Designing a minibinder for a mixed greasy and charged surface

How does a small protein hold on to a surface that is partly greasy and partly charged? The site considered here offers both. Helices on the target present arginines and acids beside aromatic rings, while a strand and its neighboring loops add leucine, valine and proline. A binder has to cover the greasy parts with side chains that suit them, and meet the charges with partners of opposite sign.

The target is a YCII-related domain-containing protein, and the binder is a 92-residue minibinder. Every structure and every binding outcome below is computed from modeled complexes, not measured.

Target sequence: MRYVVLIEYTDPAAREEALERHRRYLAQGRERGVVLESGAFADGKGGMYILDLPDEHSARDFVAHDPYWEAKLKLTIRAWLATKAK
Starting binder sequence: SGFTPEQLRAINKAARRGLFFQYAFDEASRRRFRAAAIRQVSRQFGVPEARVRPAYDALLRRLMKDEKLVRPLRKLGAELRAEAARRRGARQ

Predicted structure:
Amino acid sequence: MRYVVLIEYTDPAAREEALERHRRYLAQGRERGVVLESGAFADGKGGMYILDLPDEHSARDFVAHDPYWEAKLKLTIRAWLATKAK
Amino acid sequence: SGFTPEQLRAINKAARRGLFFQYAFDEASRRRFRAAAIRQVSRQFGVPEARVRPAYDALLRRLMKDEKLVRPLRKLGAELRAEAARRRGARQ
Repeated sequence: MRYVVLIEYTDPAAREEALERHRRYLAQGRERGVVLESGAFADGKGGMYILDLPDEHSARDFVAHDPYWEAKLKLTIRAWLATKAK
Repeated sequence: SGFTPEQLRAINKAARRGLFFQYAFDEASRRRFRAAAIRQVSRQFGVPEARVRPAYDALLRRLMKDEKLVRPLRKLGAELRAEAARRRGARQ
């Protein structure tokens, strides 16, 4: 199942402090196939990553350990039924 | 084991994700992931969970012996636990 995690930089200073730990967390998630894609929005106000996990509990567990979640940034999770370009 | 190459790739992919949960997360989260991952493979290929489970466990055990894979995850897990401890101590 795919899960979209949207990030809002509600506290830029807290985001800056957590940035490198967040990047390492997502890099390991990508390396293990948990995170399919991740990136910052071009407007500089947030970012997004896509999870490939078997259920919502696993997705919530992943987000709960994200350094951005620990830093109290706004992260939201939505299940996503993806259709890919052919 | 009697699995097709496609089935083995799916079980191995599930175990690779399980390795992430093994070192960064608590036992309850690890158990939830394992159960859900085995069920997902079982449903995708119509293979009984009882056949998938030992293959998943064997692949995960093999991955846990690969120090190149485990070392960065162990370090990540330590960082995450230290972060959580700081947040609990500062919650006042």

In the starting model, three binder helices do most of the work. Helix 1 brings Arg17, Phe20 and Phe21, helix 2 brings Arg32 and Phe33, and helix 4 brings Leu73, Leu76 and Leu80, along with charged residues. Each substitution below is made in the parent sequence, meaning the best design so far.

Tell me plainly whether R16F, on the binder's helix 1, helps or harms predicted binding.
Prediction: neither, really; the parent sequence stays as it is. Arg16 makes only marginal contact with the target's Arg32, and Phe16 does no more. With so little at stake in either form, a neutral result is unsurprising.

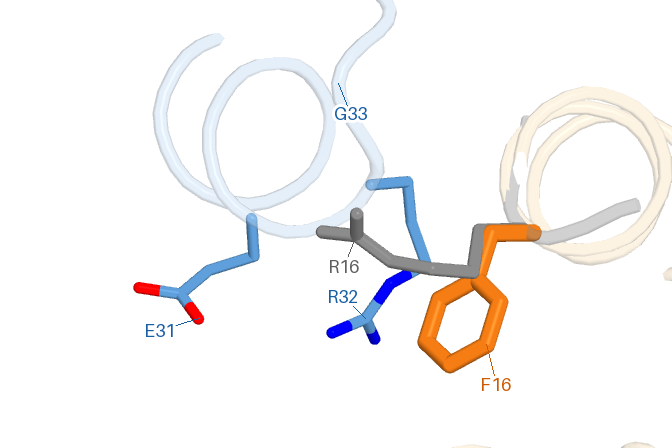
Close-up of R16F, with the binder's old side chain in gray, the new one in orange and the target's Glu31, Arg32 and Gly33 in blue. The close-ups each come from a single predicted structure, whose polar contacts are dashed; the text goes by what most predictions agree on, which may be fewer bonds.

Could you describe how the F20Y mutant, also on helix 1, is predicted to fare against the parent sequence?
Prediction: it fares worse and is set aside. Phe20 lies against the target's Tyr25, Gln28, Gly29, Arg32, Val34 and Phe62. Tyr20 keeps most of these and gains a hydrogen bond to the backbone of Tyr25, but loses Val34. The added hydroxyl probably sits poorly in a largely greasy contact.

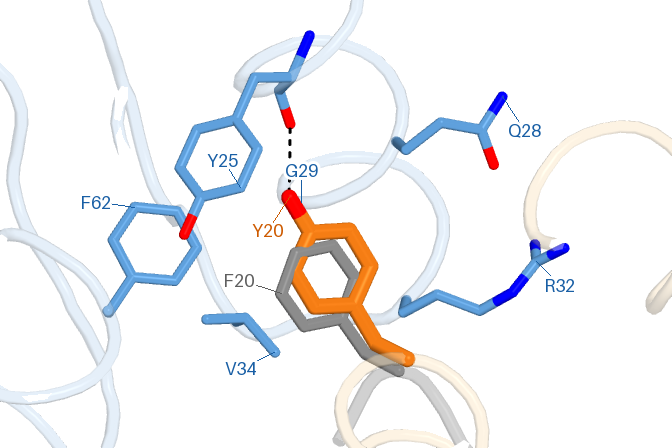
Close-up of F20Y beside the target's Tyr25, Gln28, Gly29, Arg32, Val34 and Phe62.

What is the expected affinity change for the R32Q mutant, on the binder's helix 2?
Prediction: none to speak of, so the parent sequence is kept. The binder's Arg32 forms a salt bridge with the target's Asp61 and rests against His57. Gln32 gives up the salt bridge but hydrogen-bonds to His57, which may offset the loss.

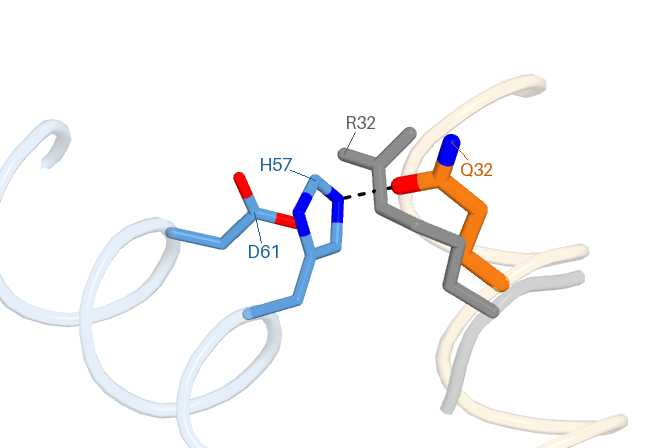
Close-up of R32Q beside the target's His57 and Asp61.

Is it true that L76Y, on helix 4, would leave predicted binding unaffected?
Prediction: no, binding would drop by a wide margin, and the substitution is dropped. Leu76 nestles against the target's Tyr25 and Gln28. With Tyr76 the model finds no dependable arrangement of the two proteins, so there are no new contacts to read. The larger, more polar side chain may simply not fit here.

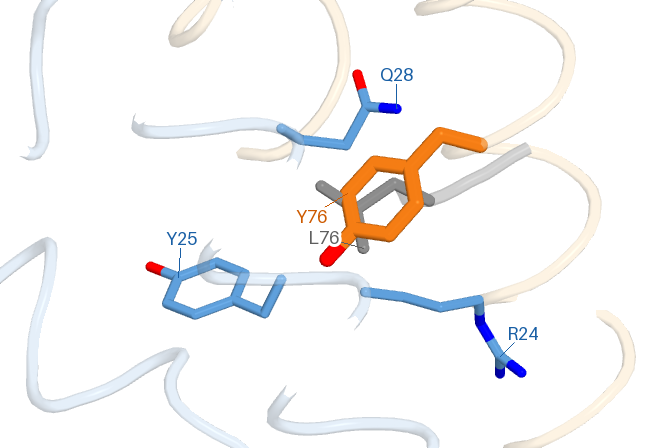
Close-up of L76Y beside the target's Arg24, Tyr25 and Gln28.

Tell me what L19N, on helix 1, does to predicted affinity for the target.
Prediction: raises it, and Asn19 joins the parent sequence. Leu19 only grazes the target's Arg32, whereas Asn19 hydrogen-bonds to it. The backbone of the binder's Leu69 also gains a hydrogen bond to Arg32. A polar side chain plausibly suits this charged neighbor better than a greasy one.

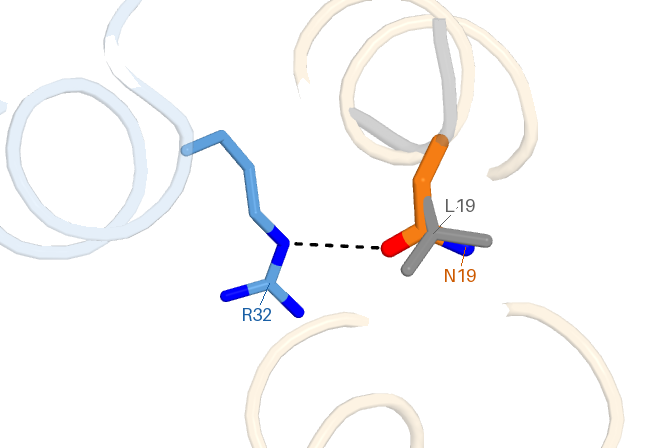
Close-up of L19N beside the target's Arg32.

Tell me plainly whether F20S helps or harms predicted binding.
Prediction: harms, and severely; Phe20 stays. The parent phenylalanine touches six target residues, from Tyr25 to Phe62. Serine is small and polar, and the model no longer places the binder with any certainty. The likely cause is the loss of greasy bulk.

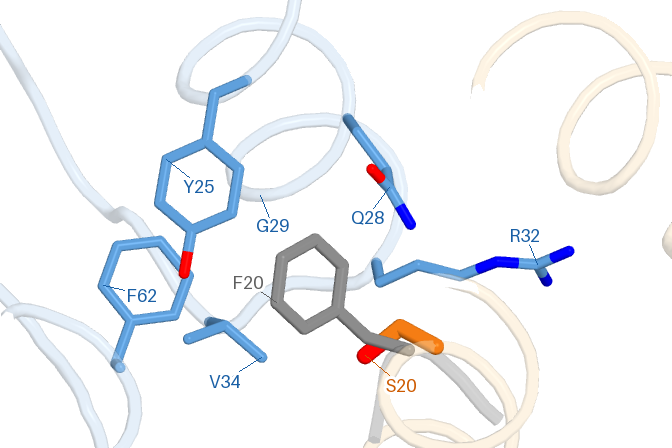
Close-up of F20S beside the target's Tyr25, Gln28, Gly29, Arg32, Val34 and Phe62.

Could you describe how the A36N mutant, on helix 2, is predicted to fare against the parent sequence?
Prediction: it fares worse, and Ala36 is retained. Alanine sits against the target's Pro54. Asn36 keeps that contact, adds Asp55 and even hydrogen-bonds to it. On paper this looks like a gain, so the contacts do not explain the result.

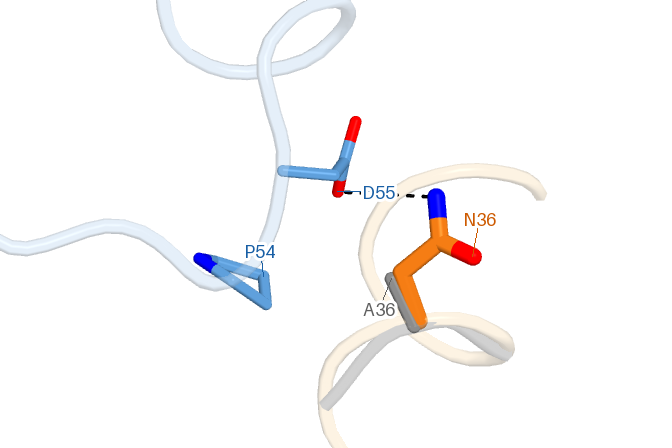
Close-up of A36N beside the target's Pro54 and Asp55.

What is the expected affinity change for the F21L mutant, on helix 1?
Prediction: a large decrease, so Phe21 remains. In the parent sequence its ring rests on the target's Leu53. With Leu21 the predicted complex loses its definition altogether. Leucine is greasy too, which suggests that the size or aromatic character of phenylalanine matters here.

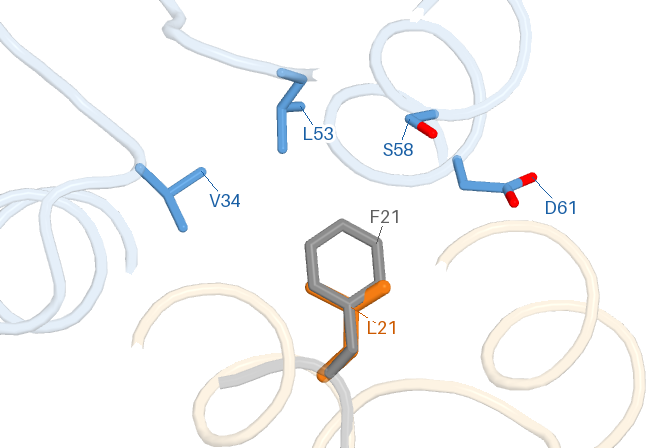
Close-up of F21L beside the target's Val34, Leu53, Ser58 and Asp61.

Is it true that Q40F, on helix 2, would leave predicted binding unaffected?
Prediction: no, binding would drop, and Gln40 is kept. Both side chains lie against the target's Pro54, and no other contact changes. The model's contacts therefore give no reason for the loss; they show only that a bigger aromatic group brings no new partner.

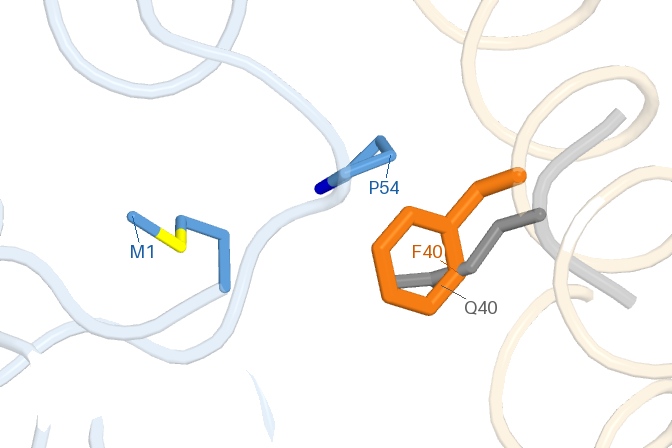
Close-up of Q40F beside the target's Met1 and Pro54.

Tell me what F20E does to predicted affinity for the target.
Prediction: lowers it, by a large margin, and the parent sequence stands. Phe20 occupies the contact with Tyr25, Val34, Phe62 and their neighbors on the target. Glu20 leaves the model without a trustworthy complex. The target's Arg32 is close by, but a possible charge partner evidently does not make up for the lost aromatic ring.

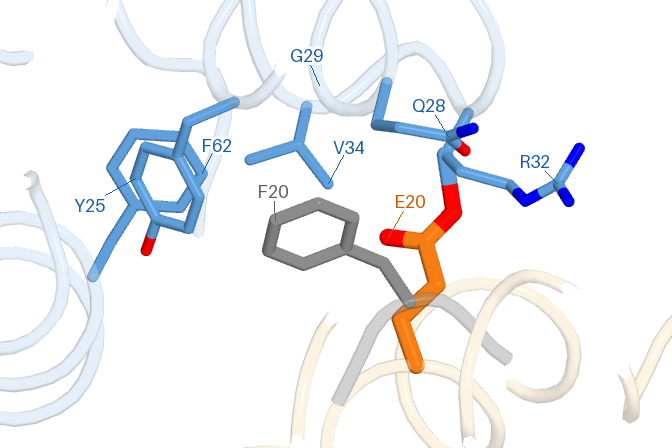
Close-up of F20E beside the target's Tyr25, Gln28, Gly29, Arg32, Val34 and Phe62.

Tell me plainly whether F20D, the shorter acid at the same position, helps or harms predicted binding.
Prediction: harms, again badly, and Phe20 persists. As with glutamate, the binder's position on the target becomes uncertain. Aspartate is both charged and smaller than phenylalanine, so it probably covers the greasy surface poorly.

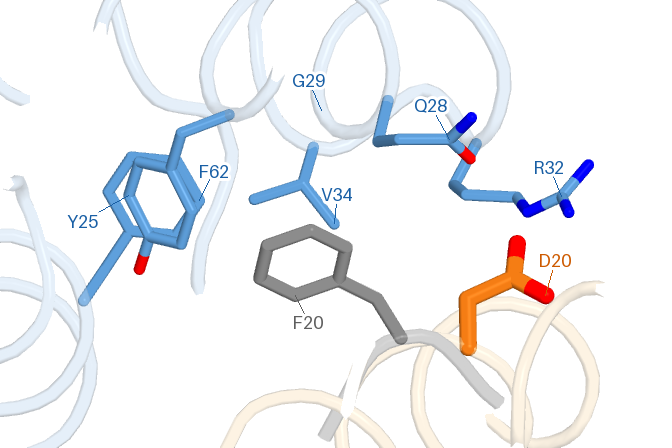
Close-up of F20D beside the target's Tyr25, Gln28, Gly29, Arg32, Val34 and Phe62.

Could you describe how the R17E mutant, on helix 1, is predicted to fare against the parent sequence?
Prediction: it fares worse, so Arg17 stays. This arginine forms a salt bridge with the target's Asp52 and hydrogen-bonds to the backbone of Gly33 and Asp52. Glu17 keeps only its contact with Val34 and places a negative charge near Asp52. Repulsion where there was attraction is the natural inference.

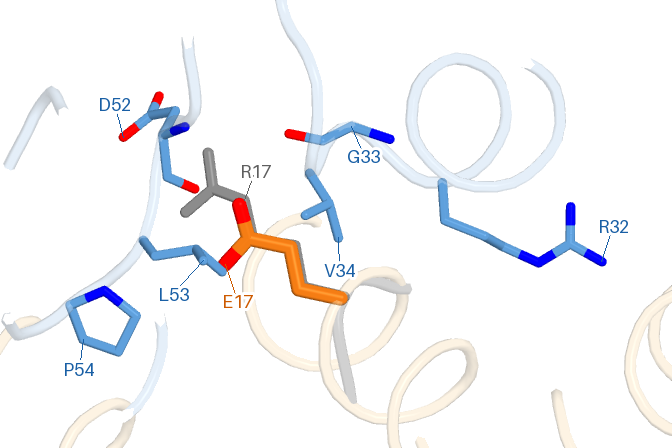
Close-up of R17E beside the target's Arg32, Gly33, Val34, Asp52, Leu53 and Pro54.

What is the expected affinity change for the F25L mutant, in the loop after helix 1?
Prediction: a large increase, and Leu25 enters the parent sequence beside Asn19. Phe25 touches the target's Asp61, Phe62 and His65; Leu25 keeps Asp61 and His65 but loses Phe62. Fewer contacts do not account for a gain. Perhaps the smaller side chain fits this spot more easily.

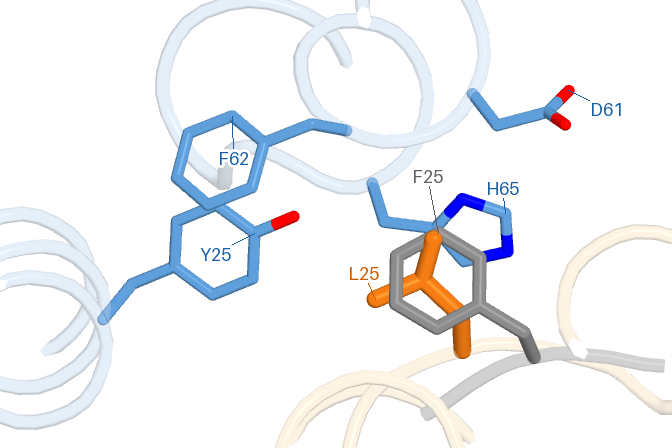
Close-up of F25L beside the target's Tyr25, Asp61, Phe62 and His65.

Is it true that A14Q, on helix 1, would leave predicted binding unaffected?
Prediction: yes, essentially unaffected, and the parent sequence does not change. Neither Ala14 nor Gln14 has a lasting contact with the target. A position this far from the interface has little direct influence on it.

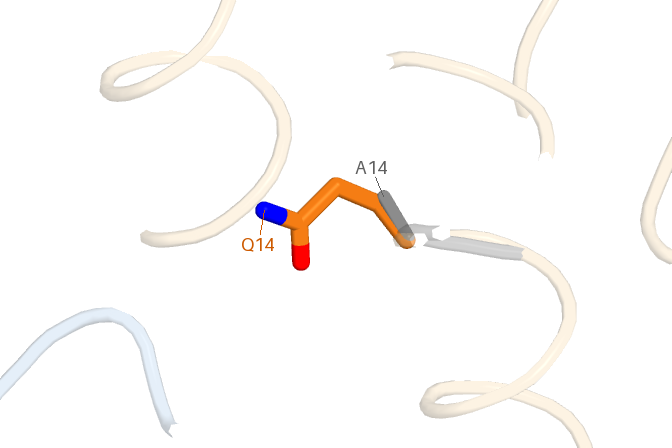
Close-up of A14Q, with no target residue near enough to be drawn.

Tell me what L69K, on helix 4, does to predicted affinity for the target.
Prediction: leaves it unchanged, so Leu69 is kept. Lys69 forms a salt bridge with the target's Glu31, and the binder's backbone here still hydrogen-bonds to Arg32. However, leucine's side-chain contact with Arg32 disappears. The gain and the loss may roughly cancel.

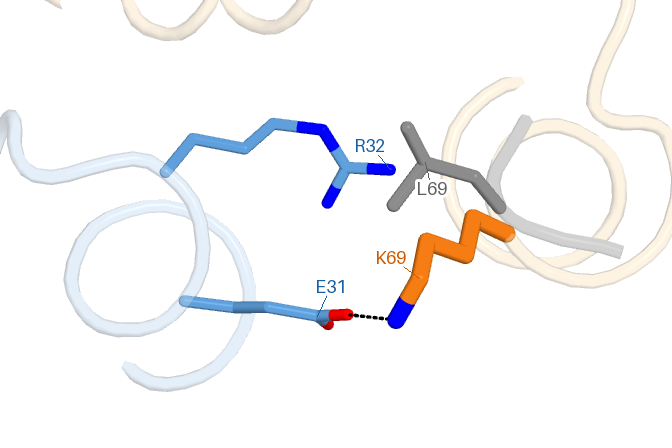
Close-up of L69K beside the target's Glu31 and Arg32.

Tell me plainly whether F21M helps or harms predicted binding.
Prediction: harms, and Phe21 holds its place. Phenylalanine lies on the target's Leu53 and Ser58. Met21 keeps Leu53 and trades Ser58 for Val34. It is greasy and fairly long, yet still falls short, which fits a preference for an aromatic ring.

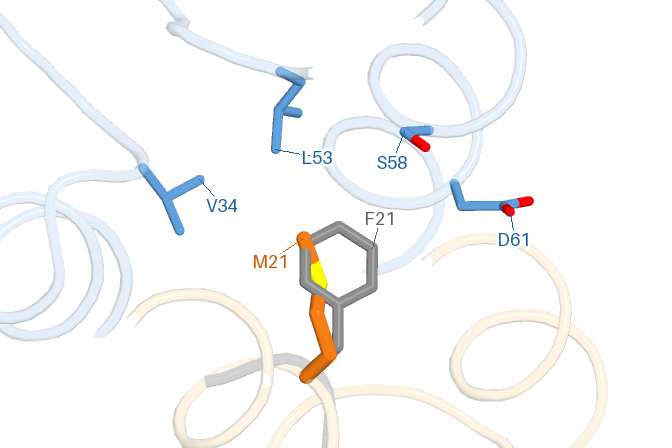
Close-up of F21M beside the target's Val34, Leu53, Ser58 and Asp61.

Could you describe how the F20V mutant is predicted to fare against the parent sequence?
Prediction: it fares worse, and Phe20 is retained. Val20 still reaches the target's Arg32, Val34 and Phe62, but no longer Tyr25, Gln28 or Gly29. Valine is greasy but small, so it probably covers too little of the surface.

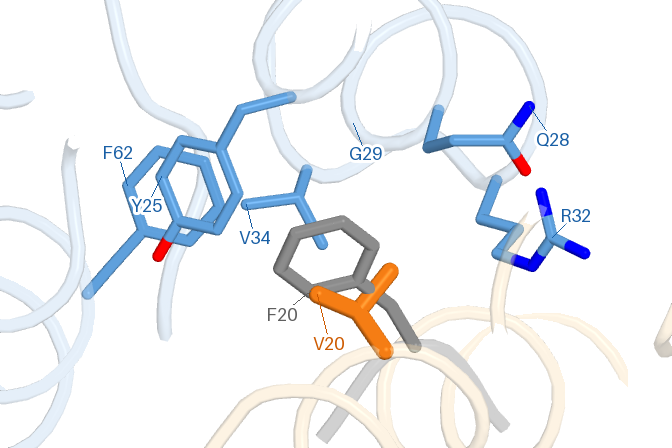
Close-up of F20V beside the target's Tyr25, Gln28, Gly29, Arg32, Val34 and Phe62.

What is the expected affinity change for the F33L mutant, on helix 2?
Prediction: a decrease, so the parent sequence keeps Phe33. The phenylalanine spans the target's Leu53 and Pro54, while Leu33 touches only Pro54. The smaller, non-aromatic side chain likely gives up useful greasy contact.

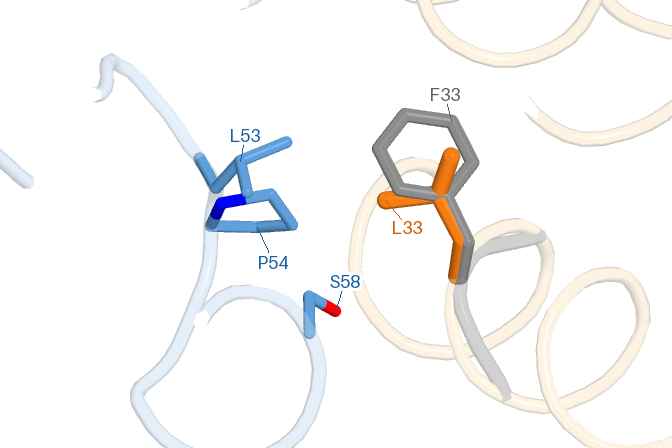
Close-up of F33L beside the target's Leu53, Pro54 and Ser58.

Is it true that F45L, on helix 2, would leave predicted binding unaffected?
Prediction: yes, essentially unaffected, and Phe45 stays. Neither side chain has a steady contact with the target, so there is no direct interaction to win or lose.

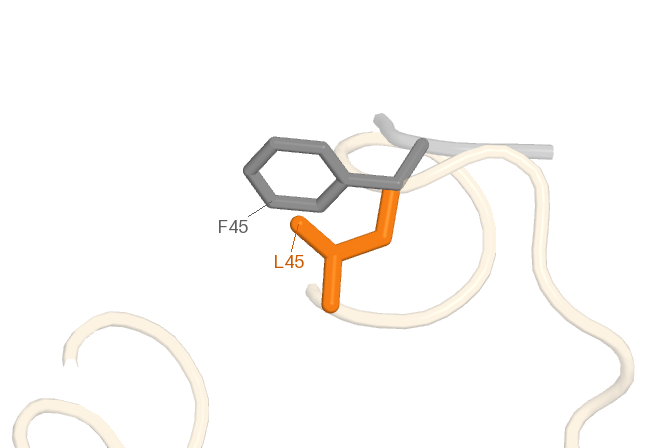
Close-up of F45L, with no target residue near enough to be drawn.

The best design overall is the starting sequence with two substitutions, L19N and F25L. It is predicted to bind far better than the start.

Final binder sequence: SGFTPEQLRAINKAARRGNFFQYALDEASRRRFRAAAIRQVSRQFGVPEARVRPAYDALLRRLMKDEKLVRPLRKLGAELRAEAARRRGARQ

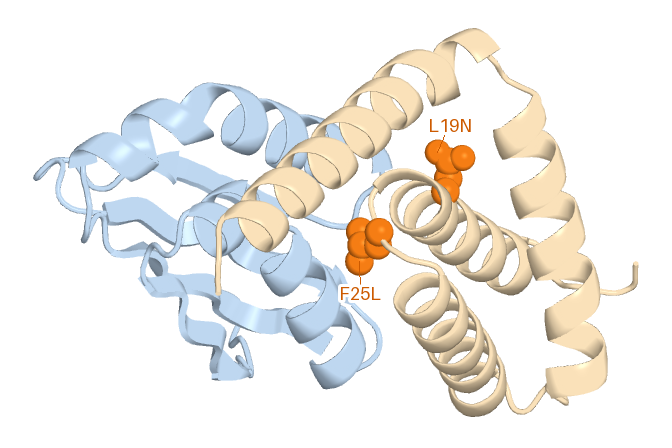
The whole final complex, with the target in pale blue, the binder in pale orange and the side chains that differ from the start as orange spheres.

What, then, does this target want from a binder? The predictions favor phenylalanine at position 20, set among the target's Tyr25, Val34 and Phe62. Tyrosine and valine weaken binding there, and serine, aspartate and glutamate ruin it. They also favor phenylalanine at 21 and 33, near Leu53, since none of the smaller or more flexible greasy replacements tried matches it. More aromatic surface is not always better, though: leucine beats phenylalanine at 25 and tyrosine at 76.

Charge and polarity need matching partners. Arg17 suits Asp52, and an acid there is best avoided. Asn19 suits the target's Arg32. Extra polar contacts are no guarantee, as asparagine at 36 and lysine at 69 show. Near Pro54, alanine at 36 and glutamine at 40 are preferred to the one alternative tried at each, for reasons the contacts leave open. Positions 14, 16 and 45 tolerate the single change tested at each, as does 32, where glutamine stands in for arginine, although that swap was tried only in the original background. Whether any of these designs truly binds remains unknown.